Designing a minibinder for a ubiquinol-cytochrome C chaperone

How can a small protein cover a helical surface where oily aromatic rings lie among acidic and basic side chains? Burying the rings is favorable, but taking water away from the charges has a cost. This is the problem posed by a site on the ubiquinol-cytochrome C chaperone of Alphaproteobacteria.

The target sequence, which may be one domain of the protein: MFSRLFRKDRRKQIARRLYDSLVRAARSPEFYGPKAVEDSVDGRFDMIVLHAVLLMRRLREGEEAGRDLAQLVFDVMFDDMDAALREMATGDLSVGKKIKIMGEAFYGRAKAYETPLSEGDRSALAQAIERNLFEESPLSAEVCDRLAAYALDSAERLRDQPIESLLAGEAPRYARL

The starting binder, 63 residues long: MDFKEAKEVLDDDASSEEVKYIFKAAFRYFLYNIEDNSKESKKELKKILKEEKKEYKKIYLGR

This is the structural model for those sequences.
Amino acid sequence: MFSRLFRKDRRKQIARRLYDSLVRAARSPEFYGPKAVEDSVDGRFDMIVLHAVLLMRRLREGEEAGRDLAQLVFDVMFDDMDAALREMATGDLSVGKKIKIMGEAFYGRAKAYETPLSEGDRSALAQAIERNLFEESPLSAEVCDRLAAYALDSAERLRDQPIESLLAGEAPRYARL
Amino acid sequence: MDFKEAKEVLDDDASSEEVKYIFKAAFRYFLYNIEDNSKESKKELKKILKEEKKEYKKIYLGR
Repeated sequence: MFSRLFRKDRRKQIARRLYDSLVRAARSPEFYGPKAVEDSVDGRFDMIVLHAVLLMRRLREGEEAGRDLAQLVFDVMFDDMDAALREMATGDLSVGKKIKIMGEAFYGRAKAYETPLSEGDRSALAQAIERNLFEESPLSAEVCDRLAAYALDSAERLRDQPIESLLAGEAPRYARL
Repeated sequence: MDFKEAKEVLDDDASSEEVKYIFKAAFRYFLYNIEDNSKESKKELKKILKEEKKEYKKIYLGR
């Protein structure tokens, strides 16, 4: 009974560390620029979501402990979104509407990426990325293809990373562009 | 499965805290059922989320 409370606090700390690590990976300058992802709030959100989907897919494979950690990382991500919006927004109702929009975007991307990732289908993943990033100003096919290759490589590196490493809070092993 | 069930449970004027609570409650179900679009799965998720909304109001709004 008593150790369960201490284990929950430790897992929250681990989830925070994993989230901070994925955000650092998503903010790599190499992703952004005139012929890459736009360095904007939306572009940064899209890259965070991509990295979160990859990590949560791996954690999902780690039985109860991995699934619990995936839940905690998700919780941290949404709390971070709320905090960021409150720095920008003036009212709670406005933040609530924006969080609903961002949540819808997250679930839509997680759904769109799942089958291409599971099948290792680079072309399908590139198309999913293109449809879900900048619908009104789509990225070039070349950028989407590079992101798809990066995501598939990252998925394999995460698969090779021992689950116990992630459960201990070691940085997720994302690929390099 | 899609996000519709979680959105349908939430009122238009729900606070960000209630929105986060419902989305967090939905996440485990969503990840394990991400490709399941059956009516049974959607009804089960919606039932779960309605109970979580009731619990949210009881715990955090004193109702």

All structures and binding effects here are computed, not measured. Each candidate is made from, and compared with, the working design, meaning the best one so far.

1. Q: How would binding shift if the binder took on K24F/R28I? A: It would likely weaken. In the binder's second helix, Lys24 lies against target Phe74 and Asp75 and forms a salt bridge with Asp79, while the Arg28 backbone hydrogen-bonds to target Gln71. The candidate cannot be placed reliably. Losing positive charge near the acids may explain this, though the two substitutions cannot be separated.

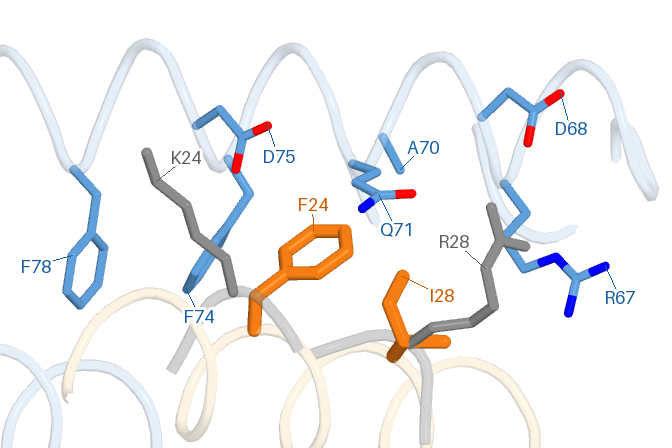
K24F/R28I, with old side chains in gray, new ones in orange, and target residues including Gln71, Phe74 and Asp75 in blue. In every panel, a dashed line is a polar contact in that particular model; the discussion ignores those that don't recur across predictions.

2. Q: True or false: F27V would cost the binder some binding. A: False; predicted binding is about the same. Binder Phe27 touches target Met56, Gln71, Phe74, Phe106 and Tyr107, whereas valine reaches only Phe74. The contacts do not explain this tolerance. The working design keeps Phe27.

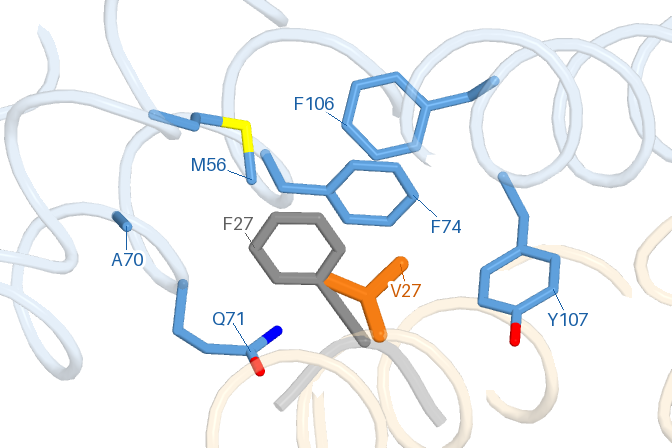
F27V beside target Met56, Phe74, Phe106 and Tyr107.

3. Q: Does F23L raise binding? A: It does, by a large predicted margin. Binder Phe23 rests on target Phe78, Lys100 and Gly103. Leucine gives up Lys100, adds packing against Phe74 and Tyr107, and keeps the backbone hydrogen bond to Tyr107. Binder Phe3 now reaches target Lys100. The smaller, more flexible side chain probably fits better among the target's rings. F23L is carried forward.

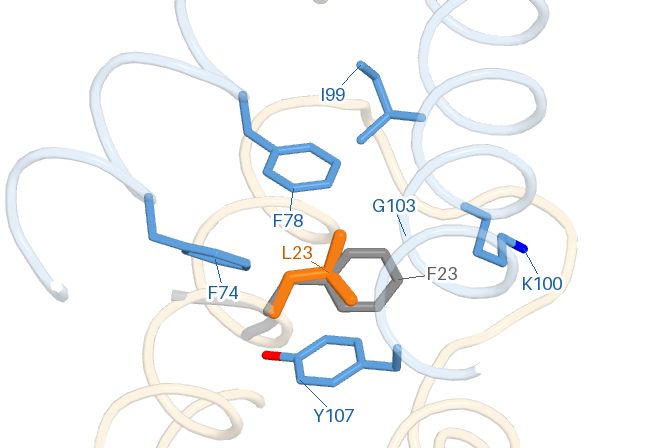
F23L among target Phe74, Phe78, Gly103 and Tyr107.

4. Q: How would binding shift with F27D? A: It would likely weaken sharply. Binder Phe27 sits among target Met56, Ala70, Phe74, Phe106 and Tyr107, and with aspartate no dependable complex emerges. Since valine is tolerated in the starting design, burying a charge is a likelier cause than losing bulk.

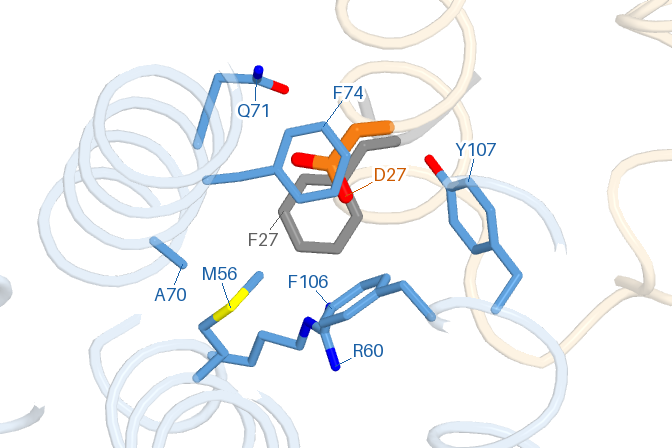
F27D beside target Met56, Ala70, Phe74 and Phe106.

5. Q: True or false: F3K/L23I/K24E would cost binding. A: True; predicted binding falls steeply. Binder Phe3 covers target Lys100, Gly103, Glu104 and Tyr107, Leu23 sits among the rings, and Lys24 pairs with target Asp79. The new arrangement is uncertain. Glutamate facing the target's acids is a plausible culprit, but any of the three could contribute.

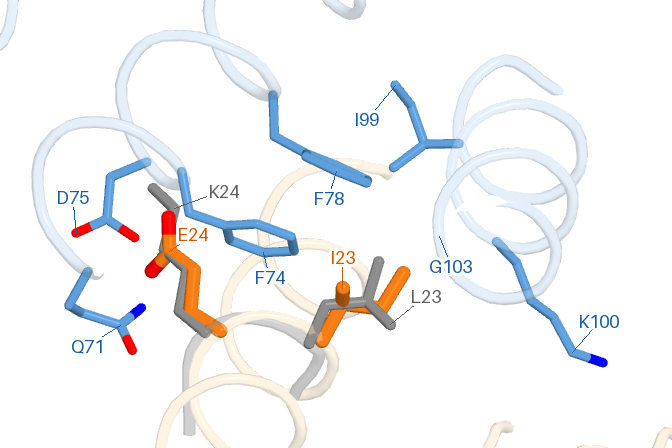
L23I/K24E near target Phe74, Asp75 and Phe78.

6. Q: Does M1K/F27I/R28K raise binding? A: It doesn't; it greatly lowers predicted binding. Binder Met1 touches target Tyr107, Phe27 fills the hydrophobic patch, and Arg28 leans on target Gln71. The candidate has no trustworthy bound structure, so the contacts cannot say which substitution matters.

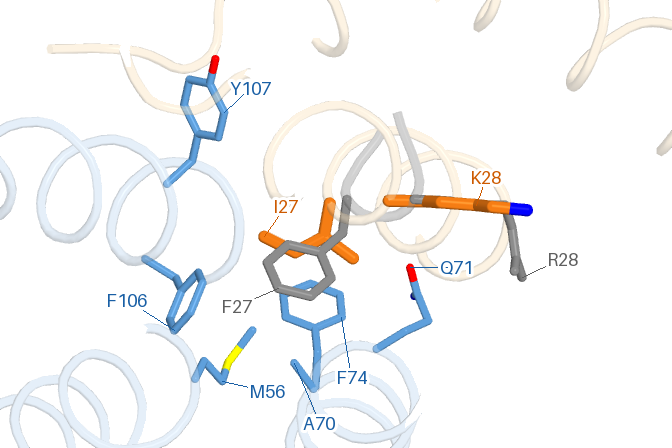
F27I/R28K near target Gln71, Phe74 and Tyr107.

7. Q: How would binding respond to K7R/K24R/L31A? A: It would probably weaken a great deal. Binder Lys7 only grazes target Glu104, Lys24 pairs with target Asp79, and Leu31 lies against target Arg60, Arg67 and Gln71. The new contacts are unresolved. Both arginines preserve charge, so suspicion falls on shortening Leu31, although that substitution is not tested alone.

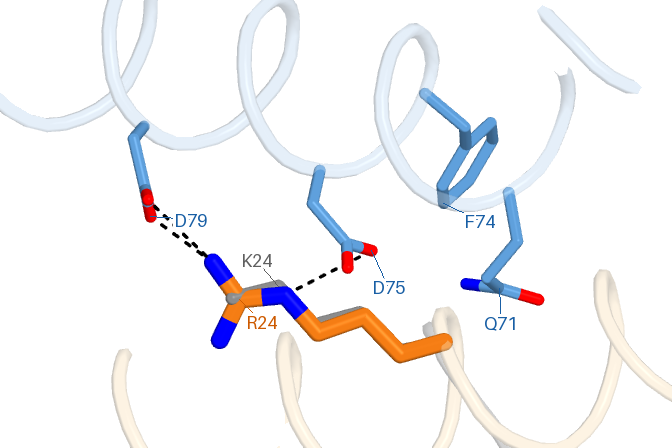
K24R with target Gln71, Phe74, Asp75 and Asp79.

8. Q: True or false: F3Q/S16T would cost binding. A: True; binding is predicted to drop. Of Phe3's target partners, glutamine keeps only Glu104. Binder Ser16 hydrogen-bonds to target Asp82 and Arg86, while threonine turns to the backbone of target Asp92 and Gly96. The binder's loop also loses its backbone hydrogen bonds to target Lys100, though Asp12 gains a salt bridge there. Either substitution could be responsible.

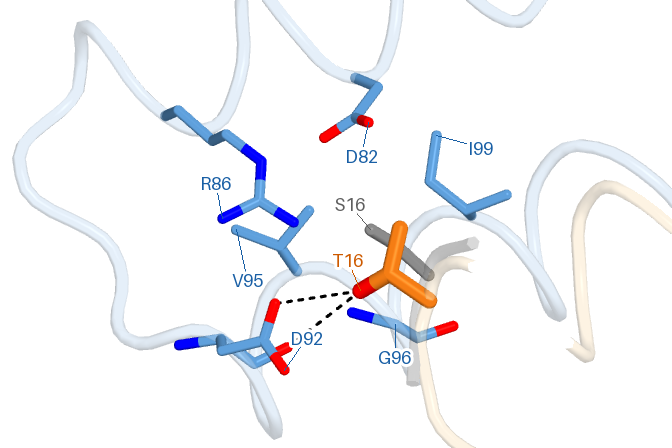
S16T near target Asp82, Arg86, Asp92 and Gly96.

9. Q: Does L23H/K24H/F30D raise binding? A: It doesn't; computed binding is far weaker. Binder Phe30 has no steady partner at this stage, but Leu23 meets the target's rings and Lys24 its Asp79. No clear binding geometry remains. Histidine, polar and mostly uncharged, may replace neither well, and aspartate could add to the loss.

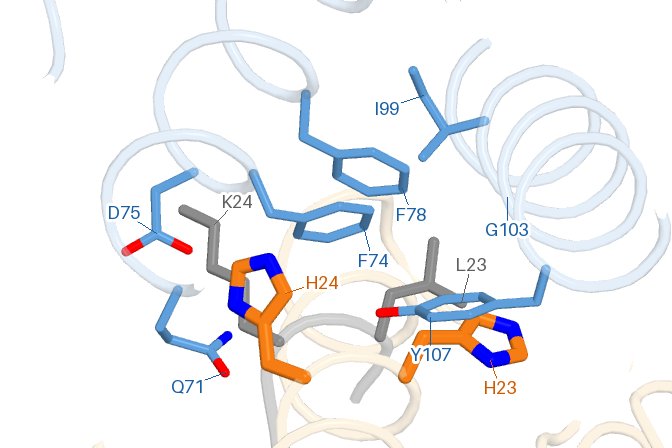
L23H/K24H near target Phe74, Asp75, Phe78 and Tyr107.

10. Q: How would binding shift with R28T? A: It would likely weaken. Threonine keeps the backbone hydrogen bond to target Gln71 and adds another hydrogen bond, but loses arginine's packing against that residue. An extra polar bond, which must compete with water, may not repay the lost reach or charge.

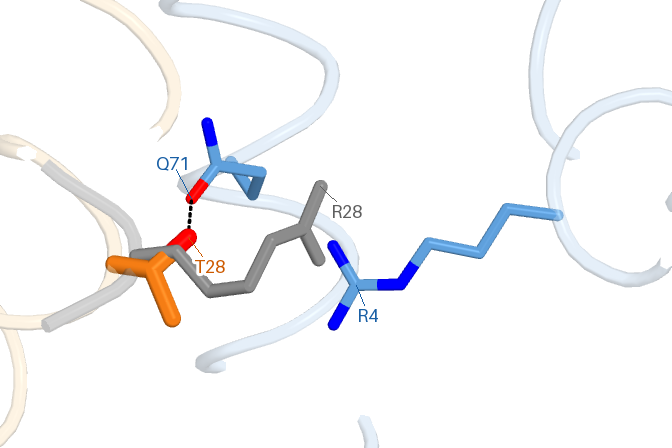
R28T with target Arg4 and Gln71.

11. Q: True or false: S16Y/L23W would cost binding. A: True, and the predicted loss is large. Binder Ser16 fits against target Asp82, Arg86 and Val95, and Leu23 sits close to target Gly103. The candidate finds no convincing position. Both new side chains are much larger, so crowding at either site is plausible.

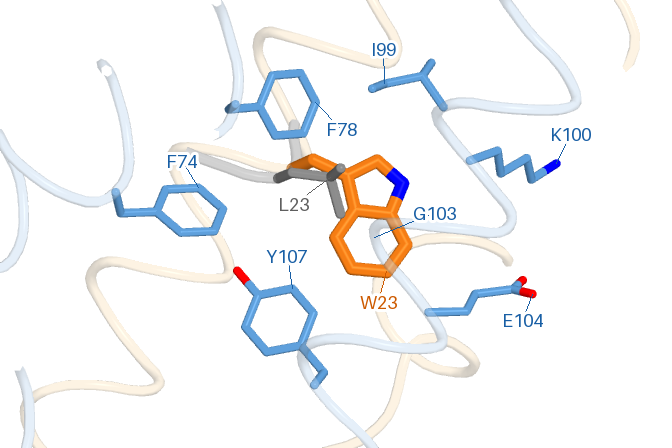
L23W among target Phe74, Phe78, Gly103 and Tyr107.

12. Q: Does Y32R raise binding? A: It does, in the prediction. Binder Tyr32 lies against target Arg67. Arginine keeps that contact and adds a salt bridge to target Glu64, while binder Leu31 gains target Ala70. The new ion pair apparently outweighs the like charge of Arg67. Y32R joins the working design.

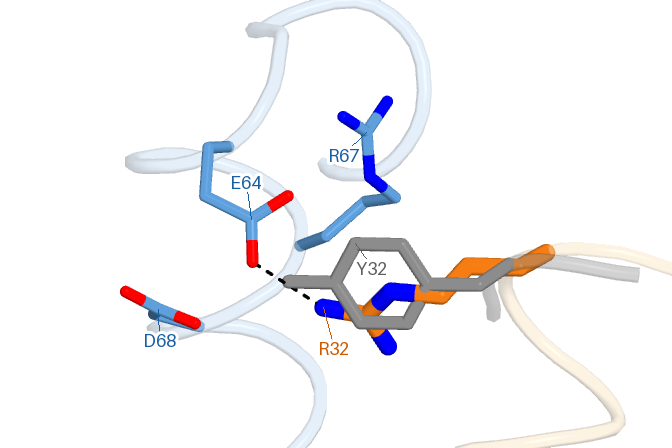
Y32R beside target Glu64, Arg67 and Asp68.

13. Q: How would binding shift with F30R? A: It would probably weaken severely. Binder Phe30 now rests on target Tyr107, and with arginine the complex is poorly defined. A neutral ring may suit this spot better than a positive charge, particularly with target Arg60 nearby.

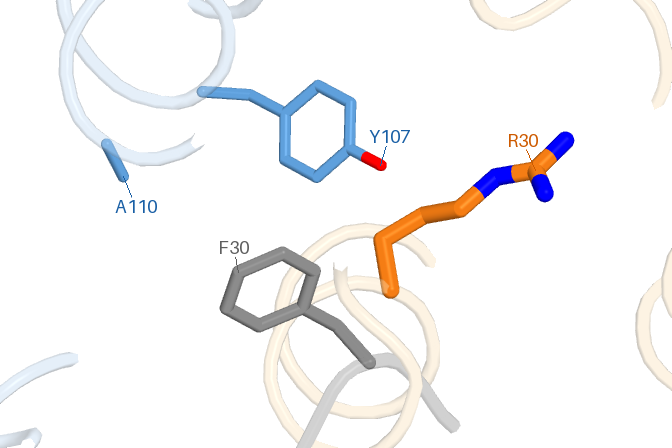
F30R beside target Tyr107 and Ala110.

14. Q: True or false: S15Q would cost binding. A: False; predicted binding is retained. Serine and glutamine alike only brush target Gly96 from the binder's loop, so this position seems to contribute little. Ser15 stays.

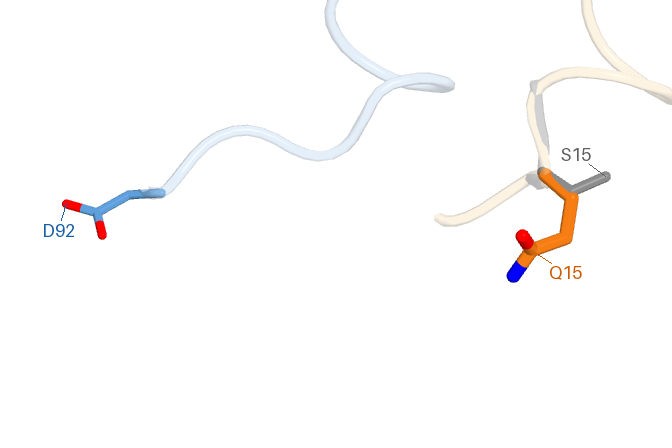
S15Q near target Asp92.

15. Q: Does L10Y/D13Y/A26V raise binding? A: It doesn't; expected binding is much lower. Binder Leu10 touches target Lys100, Asp13 has no lasting contact, and Ala26 just reaches target Tyr107. The candidate's placement is unreliable. All three substitutions add bulk, which could disturb the loop or the helix's approach, but none can be singled out.

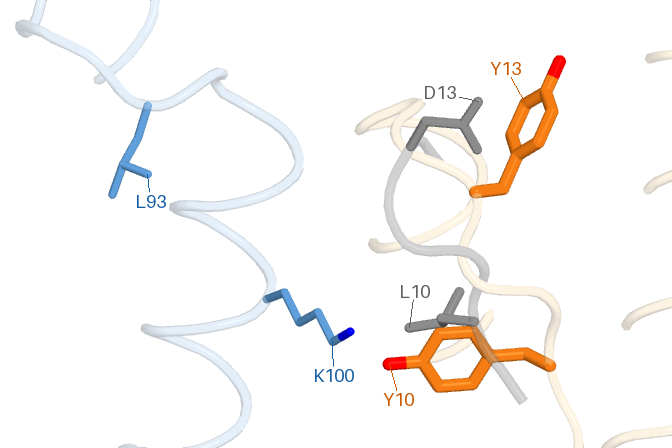
L10Y/D13Y near target Leu93 and Lys100.

16. Q: How would binding respond to K24R/F30Y/I34A? A: It would probably strengthen. Binder Arg24 forms salt bridges with target Asp75 and Asp79, where lysine bridges only to Asp79. Tyr30 trades packing on target Tyr107 for a hydrogen bond to target Arg60, and Ala34 keeps Arg60 but loses target Glu114. The added polar bonds may drive the gain, though no substitution is isolated. The result also suggests that K24R alone does not explain candidate 7. All three are carried forward.

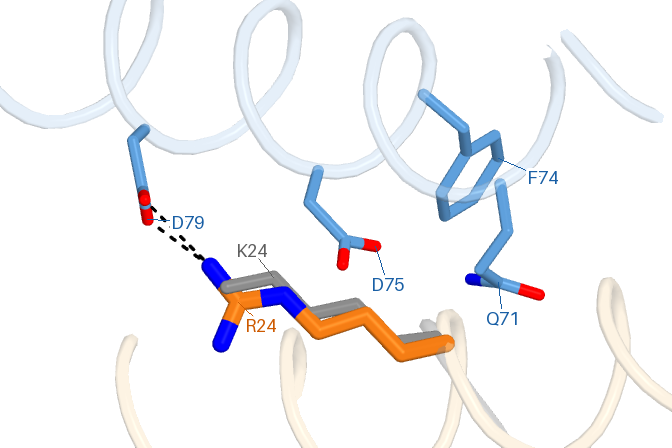
K24R beside target Gln71, Phe74, Asp75 and Asp79.

17. Q: True or false: F3Y/K7F would cost binding. A: False; the binder is predicted to gain. In its first helix, Tyr3 keeps only target Tyr107, and position 7 swaps a salt bridge with target Glu104 for packing on that same ring. Binder Lys4 now meets target Glu104, and Tyr30 meets target Tyr107 and Ala110. Binder Met1, Asp11 and Arg32 lose links to target Tyr107, Lys100 and Asp68, respectively. Gathering rings around Tyr107 may outweigh those losses. Both substitutions are kept.

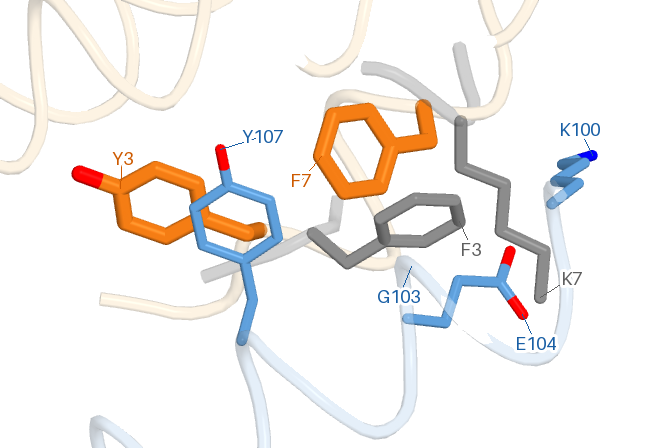
F3Y/K7F near target Lys100, Glu104 and Tyr107.

Candidate 17 is the best overall. It carries F3Y/K7F/F23L/K24R/F30Y/Y32R/I34A and is predicted to bind far better than the start, through a confidently modelled interface.

Its sequence: MDYKEAFEVLDDDASSEEVKYILRAAFRYYLRNAEDNSKESKKELKKILKEEKKEYKKIYLGR

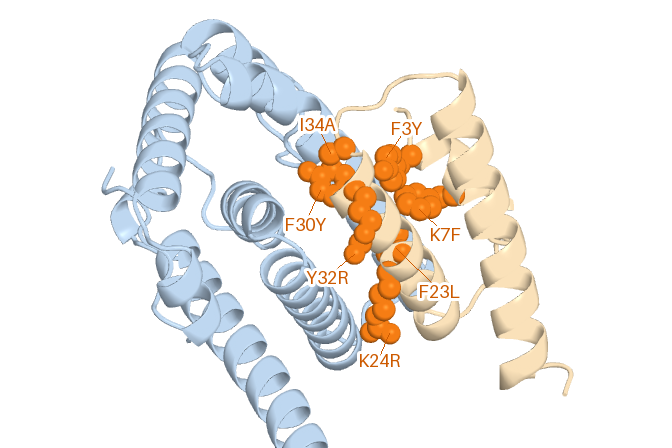
The final complex, with the target pale blue, the binder pale orange, and side chains that differ from the start as orange spheres.

What does this target want from a binder? The predictions favor a hydrophobic center on the second helix: leucine at 23 against target Phe74 and Phe78, and a nonpolar residue at 27, where phenylalanine makes broad contact. They also favor rings at binder positions 3, 7 and 30 around target Tyr107, although those gains come from combined substitutions.

Around that center, the favored design has long, positive side chains: Lys20 and Arg24 facing target Asp75, Asp79 and Asp82, Arg28 on target Gln71, and Arg32 by target Glu64. It also retains the small, hydrogen-bonding Ser16 and the packing of Leu31.

The predictions most directly disfavor aspartate at binder position 27, arginine at 30 and threonine at 28. Less certainly, they argue against bulky rings at 16 or 23, trimming Leu31, and removing the positive charge at 24.